Minibinder variants against a Rhodobacterales TnsA endonuclease N-terminal domain-containing protein

The binder covers a surface of the target made up of a helix, a neighbouring strand, and the short helices and loops around them. Exposed tryptophans and aliphatic side chains lie there among charged residues. The target is a TnsA endonuclease N-terminal domain-containing protein from Rhodobacterales, and the binder is a 94-residue minibinder that meets it mainly through helices 1, 3 and 4.

Target sequence: MRTVSEAWIEQCHLQLQSVRADVVDVREQVRFVYGRRDELRHFFDMVVTKGDGRRIACTIKPTIDLQSGRFVEHMRTVAWWVQEKKFAHSVRLLTELDIDAKALHNANINVALRDRDPDAEDAARALVGNLQGRVSIKALTDNLGLGARGYRALLKLISFGDLLVPQNERITPATLVSRKDSVS

Starting binder sequence: NFETEDTPQGKADRAFKKGEKKLAKKVTAAAKKYKGDADGFRKELKKLARIGLEEYNLSPTIVALIFLLVRVEVKSLSPEQKKVLQDMKNEVLQ

Predicted complex (target, then binder):
Amino acid sequence: MRTVSEAWIEQCHLQLQSVRADVVDVREQVRFVYGRRDELRHFFDMVVTKGDGRRIACTIKPTIDLQSGRFVEHMRTVAWWVQEKKFAHSVRLLTELDIDAKALHNANINVALRDRDPDAEDAARALVGNLQGRVSIKALTDNLGLGARGYRALLKLISFGDLLVPQNERITPATLVSRKDSVS
Amino acid sequence: NFETEDTPQGKADRAFKKGEKKLAKKVTAAAKKYKGDADGFRKELKKLARIGLEEYNLSPTIVALIFLLVRVEVKSLSPEQKKVLQDMKNEVLQ
């Protein structure tokens, strides 16, 4: 993998958390005060709150910054104080290795889908309603004749569950999709 | 310096270091022993995670940090072994 910036790694992890169904809140740059006399500070890049109330405090570093072992030793100390002060239920040290490229790609798609386009979505639903078997997203997009609007509308149908995609696959125009109630 | 203090935190730091070193050595040795055998490696890491949690009294966070450290430091790991370490790190945190 080519060199990646810490900021890029942080953005990726934020996006991955923001699309998870079991995540209800993400706070960035959270100060944690610790030490015997509250004299020490650690800033978590994000603190994730799950639907069940669990809090997970996350620090993000590229693996190259971990090679000496000193930062891992630091995180060991911080994790002990997090438990003692009941700041969070667990502590995680996240890196670029924790970024699943397929999941990140699909998460970025979901974020981009917030804009409404009722006309394109209606056309896509009509086309999908007549769909037989498995067809590529590109073929469906070409059939719609709406260009990028059609492509985005089809991705919305995937997010709604009306179009099914293979699990553990990066969604691309070549991805084969089927109607929810059709035979694979 | 928490490592040298005779406080509850200093004592905890010394205890974790000893168990941490033992676990890291066992994980590294397992990677050598199960080279080319990802399923065997996965089973051994599950056993080692349990040993870390139950025998060495390490928290799930600390066990996960050790798996990450081995993943980063051991150059001879195969891509398959790297994935197993990553999977087990995540599994321990569940």

All structures here are computed, and each outcome reflects a prediction about the interface rather than a measured affinity. Mutations are always in the binder, and each trial is compared with its parent, the best design up to that point.

Trial 1. Carrying D13Q, R71W and V72H, the binder is probably much weaker than its parent, the starting design. In the parent, D13 on helix 1 forms a salt bridge with target R76, while on helix 3, R71 lies against target L97 and V72 against target T63 and Q67. The variant cannot be placed reliably on the target, so its contacts are unknown and no single mutation can be blamed. All three are dropped.

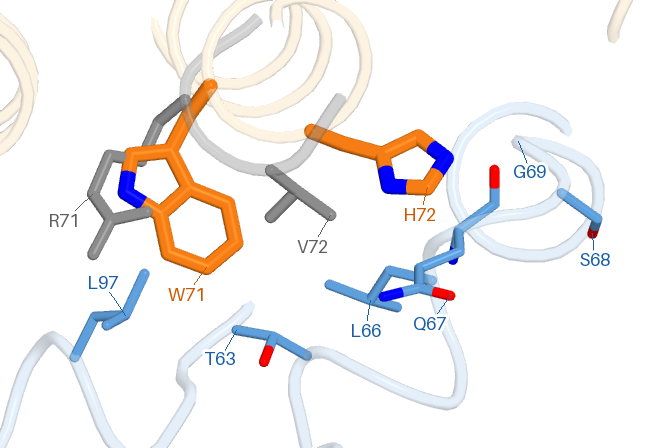
V72H and R71W are overlaid on the parent's pose near target T63, Q67 and L97, with old side chains in gray, new ones in orange and target residues in blue. Dashes in these pictures mark polar contacts in a single prediction; the text goes by what most predictions agree on, which may be fewer bonds.

Trial 2. In the D13F variant, predicted recognition of the target is greatly improved over the parent. Position 13 gives up its salt bridge with target R76, and the new ring rests against target T77 and W80. Elsewhere, binder L65 gains a contact with target R76, and binder L68 loses one with target L66. Covering an exposed tryptophan with a nonpolar ring is plausibly worth more than a surface ion pair, for which water competes. D13F is carried forward.

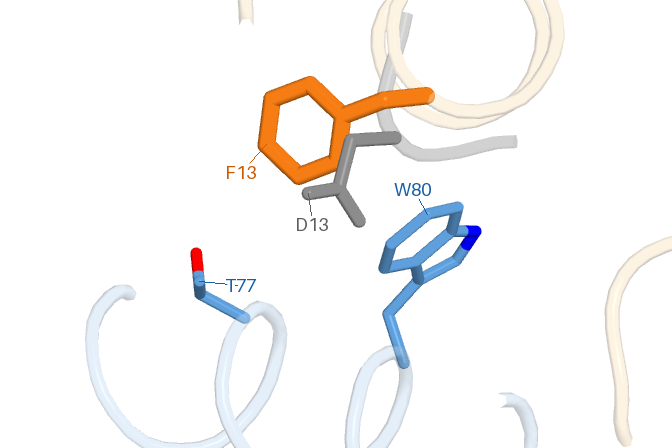
D13F is shown beside target T77 and W80, with the old binder overlaid on the new pose.

Trial 3. The L93Q variant's engagement with the target likely remains steady. The parent's leucine, on helix 4, touches target R92. Glutamine keeps that contact, hydrogen bonds to the backbone of target V91, and uses its own backbone to bond to target R92. Binder L68 also picks up target L66 and V72, and binder Q86 reaches target L97. These additions bring no clear predicted benefit, perhaps because exposed hydrogen bonds merely replace bonds to water. L93 stays.

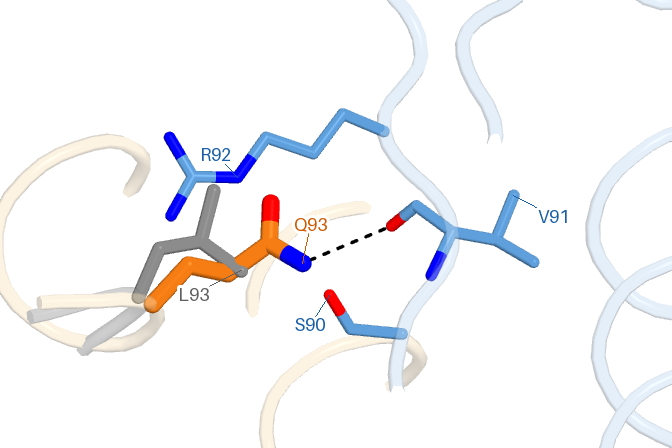
L93Q is shown with target S90, V91 and R92.

Trial 4. The L68K variant is predicted to bind the target far worse. L68 on helix 3 of the parent sits against L93 in the target's strand, whereas the lysine variant has no dependable modelled placement. The likely cause is the cost of stripping water from a charged group at a nonpolar contact. The leucine is retained.

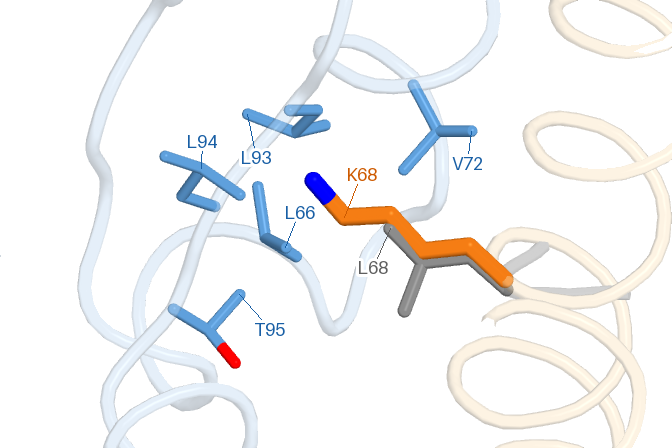
L68K is overlaid on the parent's pose near target L66, V72 and L93.

Trial 5. If the parent is mutated by Q9K, A12V and V72S, it is expected to bind much less strongly. On helix 1, the parent's Q9 lies against target W80 and W81, and A12 just grazes W80. Binder V72 contacts target L66. No trustworthy complex emerges for the variant. A new charge or extra bulk beside the tryptophans could be responsible, as could the loss of a nonpolar contact on helix 3, but the trial does not separate them. None is kept.

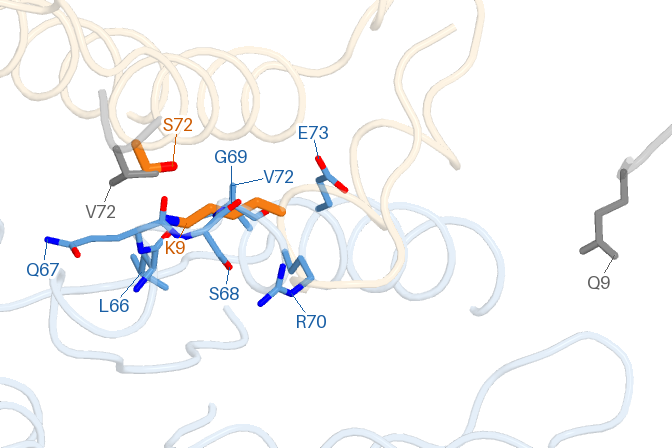
Q9K and V72S are overlaid on the parent's pose, with target L66, Q67, V72 and E73 among the residues drawn.

Trial 6. L69M in the binder gives a predicted improvement over the parent. On helix 3, leucine contacts target G69 and V72, while methionine contacts only V72. The contacts alone do not explain the gain, although an unbranched, more flexible side chain may settle more easily against this end of the target helix. L69M joins D13F in the parent.

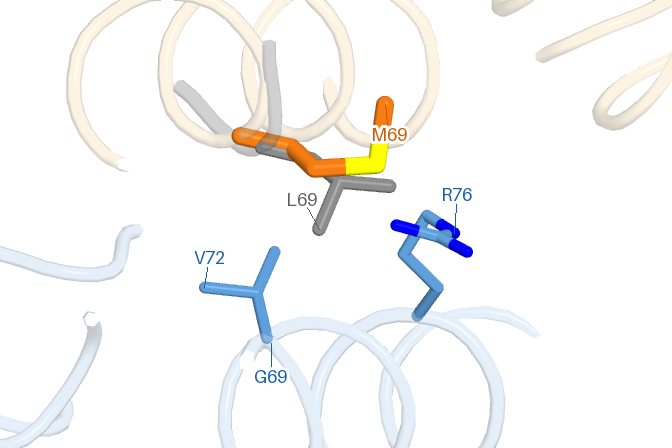
L69M is shown with target G69, V72 and R76.

Trial 7. Carrying T61S, M69Q and E73Q, the binder is predicted to be stronger than the parent. All three lie on helix 3. Like threonine, S61 touches target V91 and hydrogen bonds to its backbone. Q69 preserves methionine's contact with target V72 and adds a hydrogen bond to target R76. Binder position 73 exchanges a contact with target G69 for hydrogen bonds to the backbone of target Q67 and S68. In addition, binder I62 reaches target W80, binder I66 reaches target R76, the backbone of binder V72 bonds to target Q67, and binder K17 no longer sits near the like charge of target R76. The two amides seem well matched to their polar neighbours, but no mutation can be credited individually. All three are carried forward.

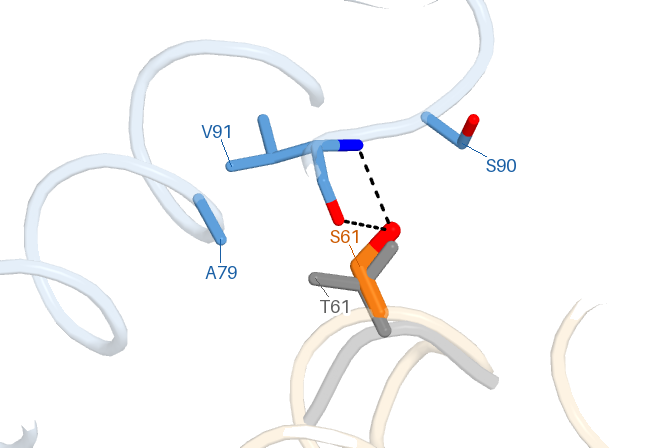
T61S is shown with target A79, S90 and V91.

Trial 8. In the variant with K17A, I62L and L65Y, modelled recognition of the target is far poorer than in the parent. K17 loses its salt bridge with target E73, I62 loses its contacts with target R76 and W80, and neither replacement finds a lasting partner. L65 on helix 3 nestles among target V72, M75, R76 and L93, whereas tyrosine meets M75, R92 and L93. The binder shifts, parting its F2 and E5 from target R36 and its Q9 from target W81. This suggests a disturbed fit at the centre of the interface, though this trial alone cannot assign the cause. The parent stands.

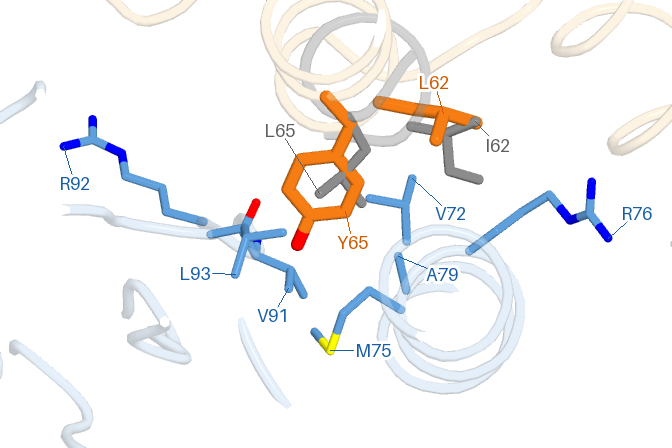
L65Y and I62L are shown with target V72, M75, R76, R92 and L93.

Trial 9. With I62V, engagement with the target is predicted to hold steady. Isoleucine on helix 3 presses against target R76 and W80, while the shorter valine only brushes R76 and A79. The contacts made by the extra carbon appear dispensable, at least when the side chain remains nonpolar and beta-branched. I62 is retained.

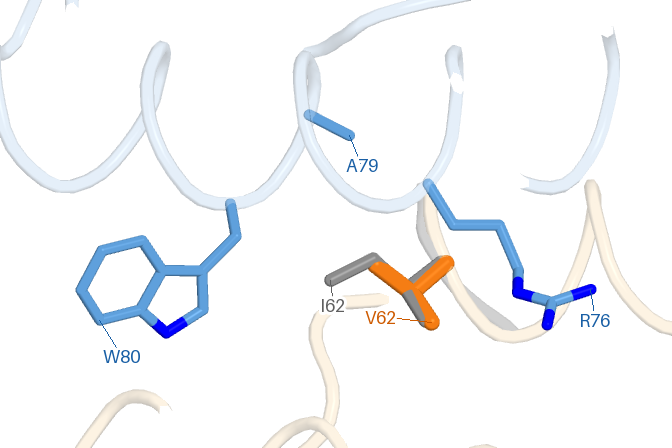
I62V is shown with target R76, A79 and W80.

Trial 10. The variant with L65Q, I66W and L68F probably binds the target far worse. In the parent, these helix 3 residues form a nonpolar patch: L65 meets target V72, M75, R76 and L93, I66 meets target R76, and L68 meets target L66 and L93. The prediction finds no convincing arrangement for the variant. A polar amide and two larger rings could spoil both the chemistry and the shape of the patch, in unknown shares. All three mutations are discarded.

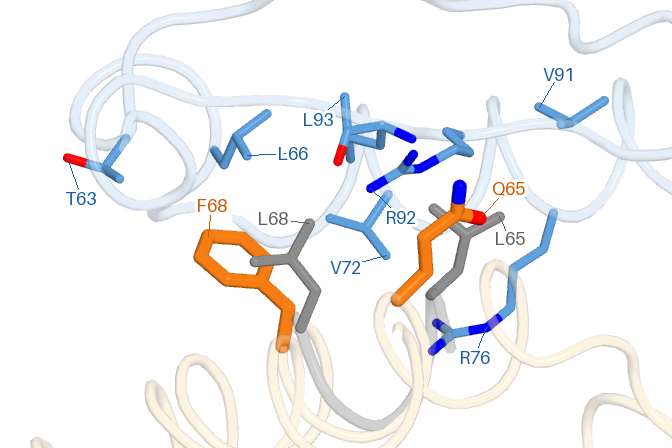
L65Q and L68F are shown with target L66, V72, R76 and L93.

Trial 11. If the parent takes E5L, it is expected to bind about as strongly. E5, in the binder's N-terminal loop, lies along target R36 and forms a salt bridge with it. Leucine keeps the contact without the charge, which suggests that this peripheral ion pair adds little. E5 stays.

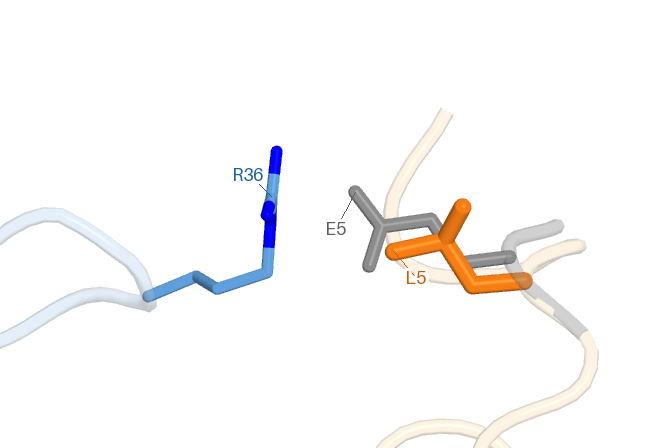
E5L is shown with target R36.

Trial 12. Q9L leaves the binder likely on par with the parent. Glutamine touches target W80 and W81 and hydrogen bonds to target E84, while leucine touches target R36, W80 and E84 without that bond. Binder F2, E5 and I62 also lose contacts with target W80, R36 and R76, respectively. The new nonpolar packing may roughly offset these losses. The mutation is not carried forward.

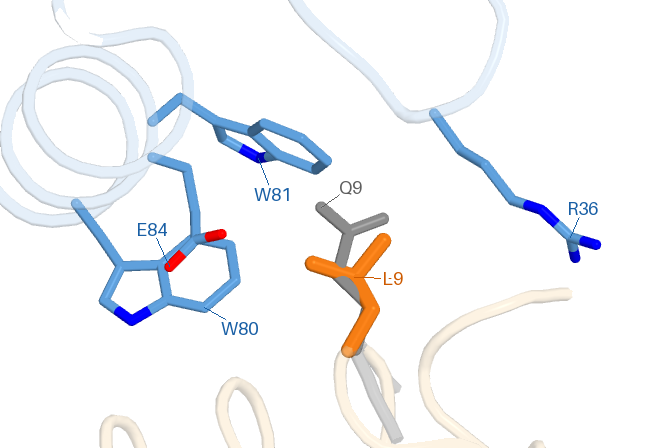
Q9L is shown with target R36, W80, W81 and E84.

Trial 13. Carrying K75L, the binder is probably about as strong as the parent. K75, in the loop after helix 3, hydrogen bonds to target Q67, and leucine makes no persistent contact with the target. A bond from a flexible lysine at the rim seems to be worth little. The parent keeps K75.

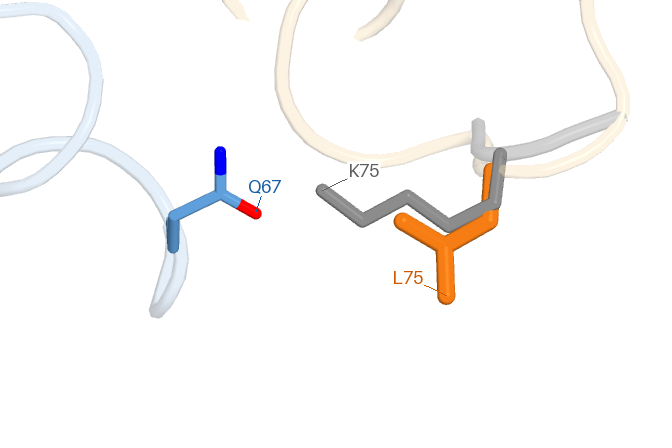
K75L is shown with target Q67.

Trial 14. In the L65Y variant, predicted recognition of the target is much poorer than in the parent. Tyrosine keeps leucine's contacts with target M75, R76 and L93, loses target V72, and extends to V91 and R92 on the target's strand. The longer, hydroxyl-bearing ring presumably fits badly in a space that suits leucine. L65Y alone could therefore account for a loss like that in trial 8, although this does not show that K17A and I62L are harmless. L65 is retained.

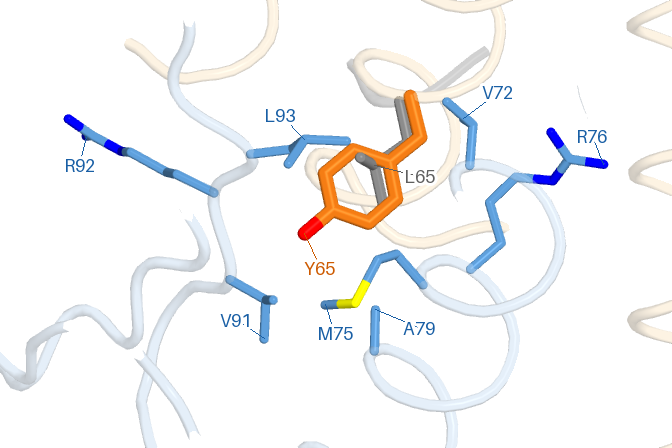
L65Y is shown with target V72, M75, R76, V91, R92 and L93.

Trial 15. The R71K variant's engagement with the target likely stays about the same. Arginine on helix 3 rests on target L97, which lysine scarcely reaches. Binder I62, L68 and V72 also lose contacts with target R76, L66 and T63, respectively. These small losses appear tolerable, so arginine's full reach may be unnecessary here. R71 stays.

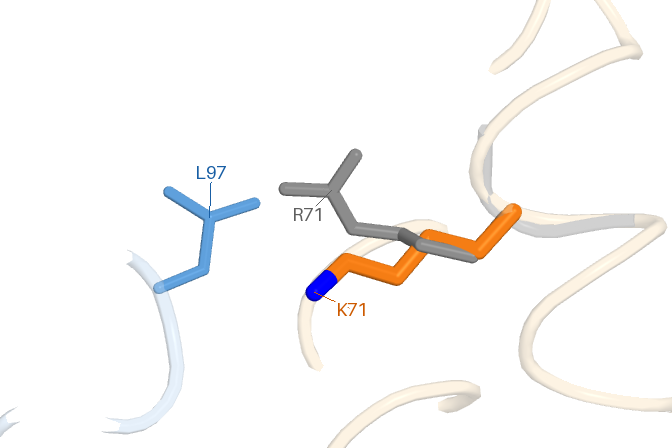
R71K is shown with target L97.

The best design overall is the trial 7 variant, which is predicted to bind far better than the starting design and has a confidently modelled interface. It differs from the start by D13F, T61S, L69Q (by way of methionine) and E73Q.

Final binder sequence: NFETEDTPQGKAFRAFKKGEKKLAKKVTAAAKKYKGDADGFRKELKKLARIGLEEYNLSPSIVALIFLQVRVQVKSLSPEQKKVLQDMKNEVLQ

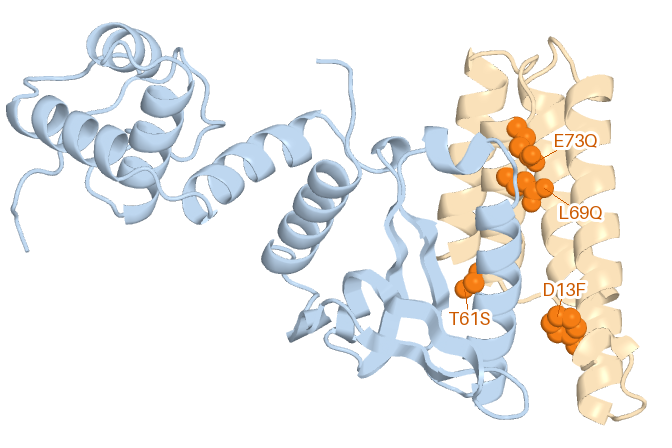
The final complex is shown with the target in pale blue, the binder in pale orange and the side chains that differ from the start as orange spheres.

Against this target, the predictions favor a closely fitted nonpolar centre with polar partners around it. On binder helix 3, they favor leucine at 65, among target V72, M75, R76 and L93, and leucine at 68, against target L66 and L93. On helix 1, they strongly favor phenylalanine over aspartate at 13, where it joins binder F16 in covering target T77 and W80. Serine at 61 and glutamines at 69 and 73 are favored as a set, offering hydrogen bonds to target R76 and the target's backbone.

Binder positions 5, 9, 62, 71, 75 and 93 each tolerate the mutation tried alone there, with no clear predicted gain. The clearest things to avoid are tyrosine at 65 and lysine at 68. Combinations that put large rings at 66, 68 or 71, or polar residues at 65 or 72, are also disfavored, although their individual effects remain unresolved.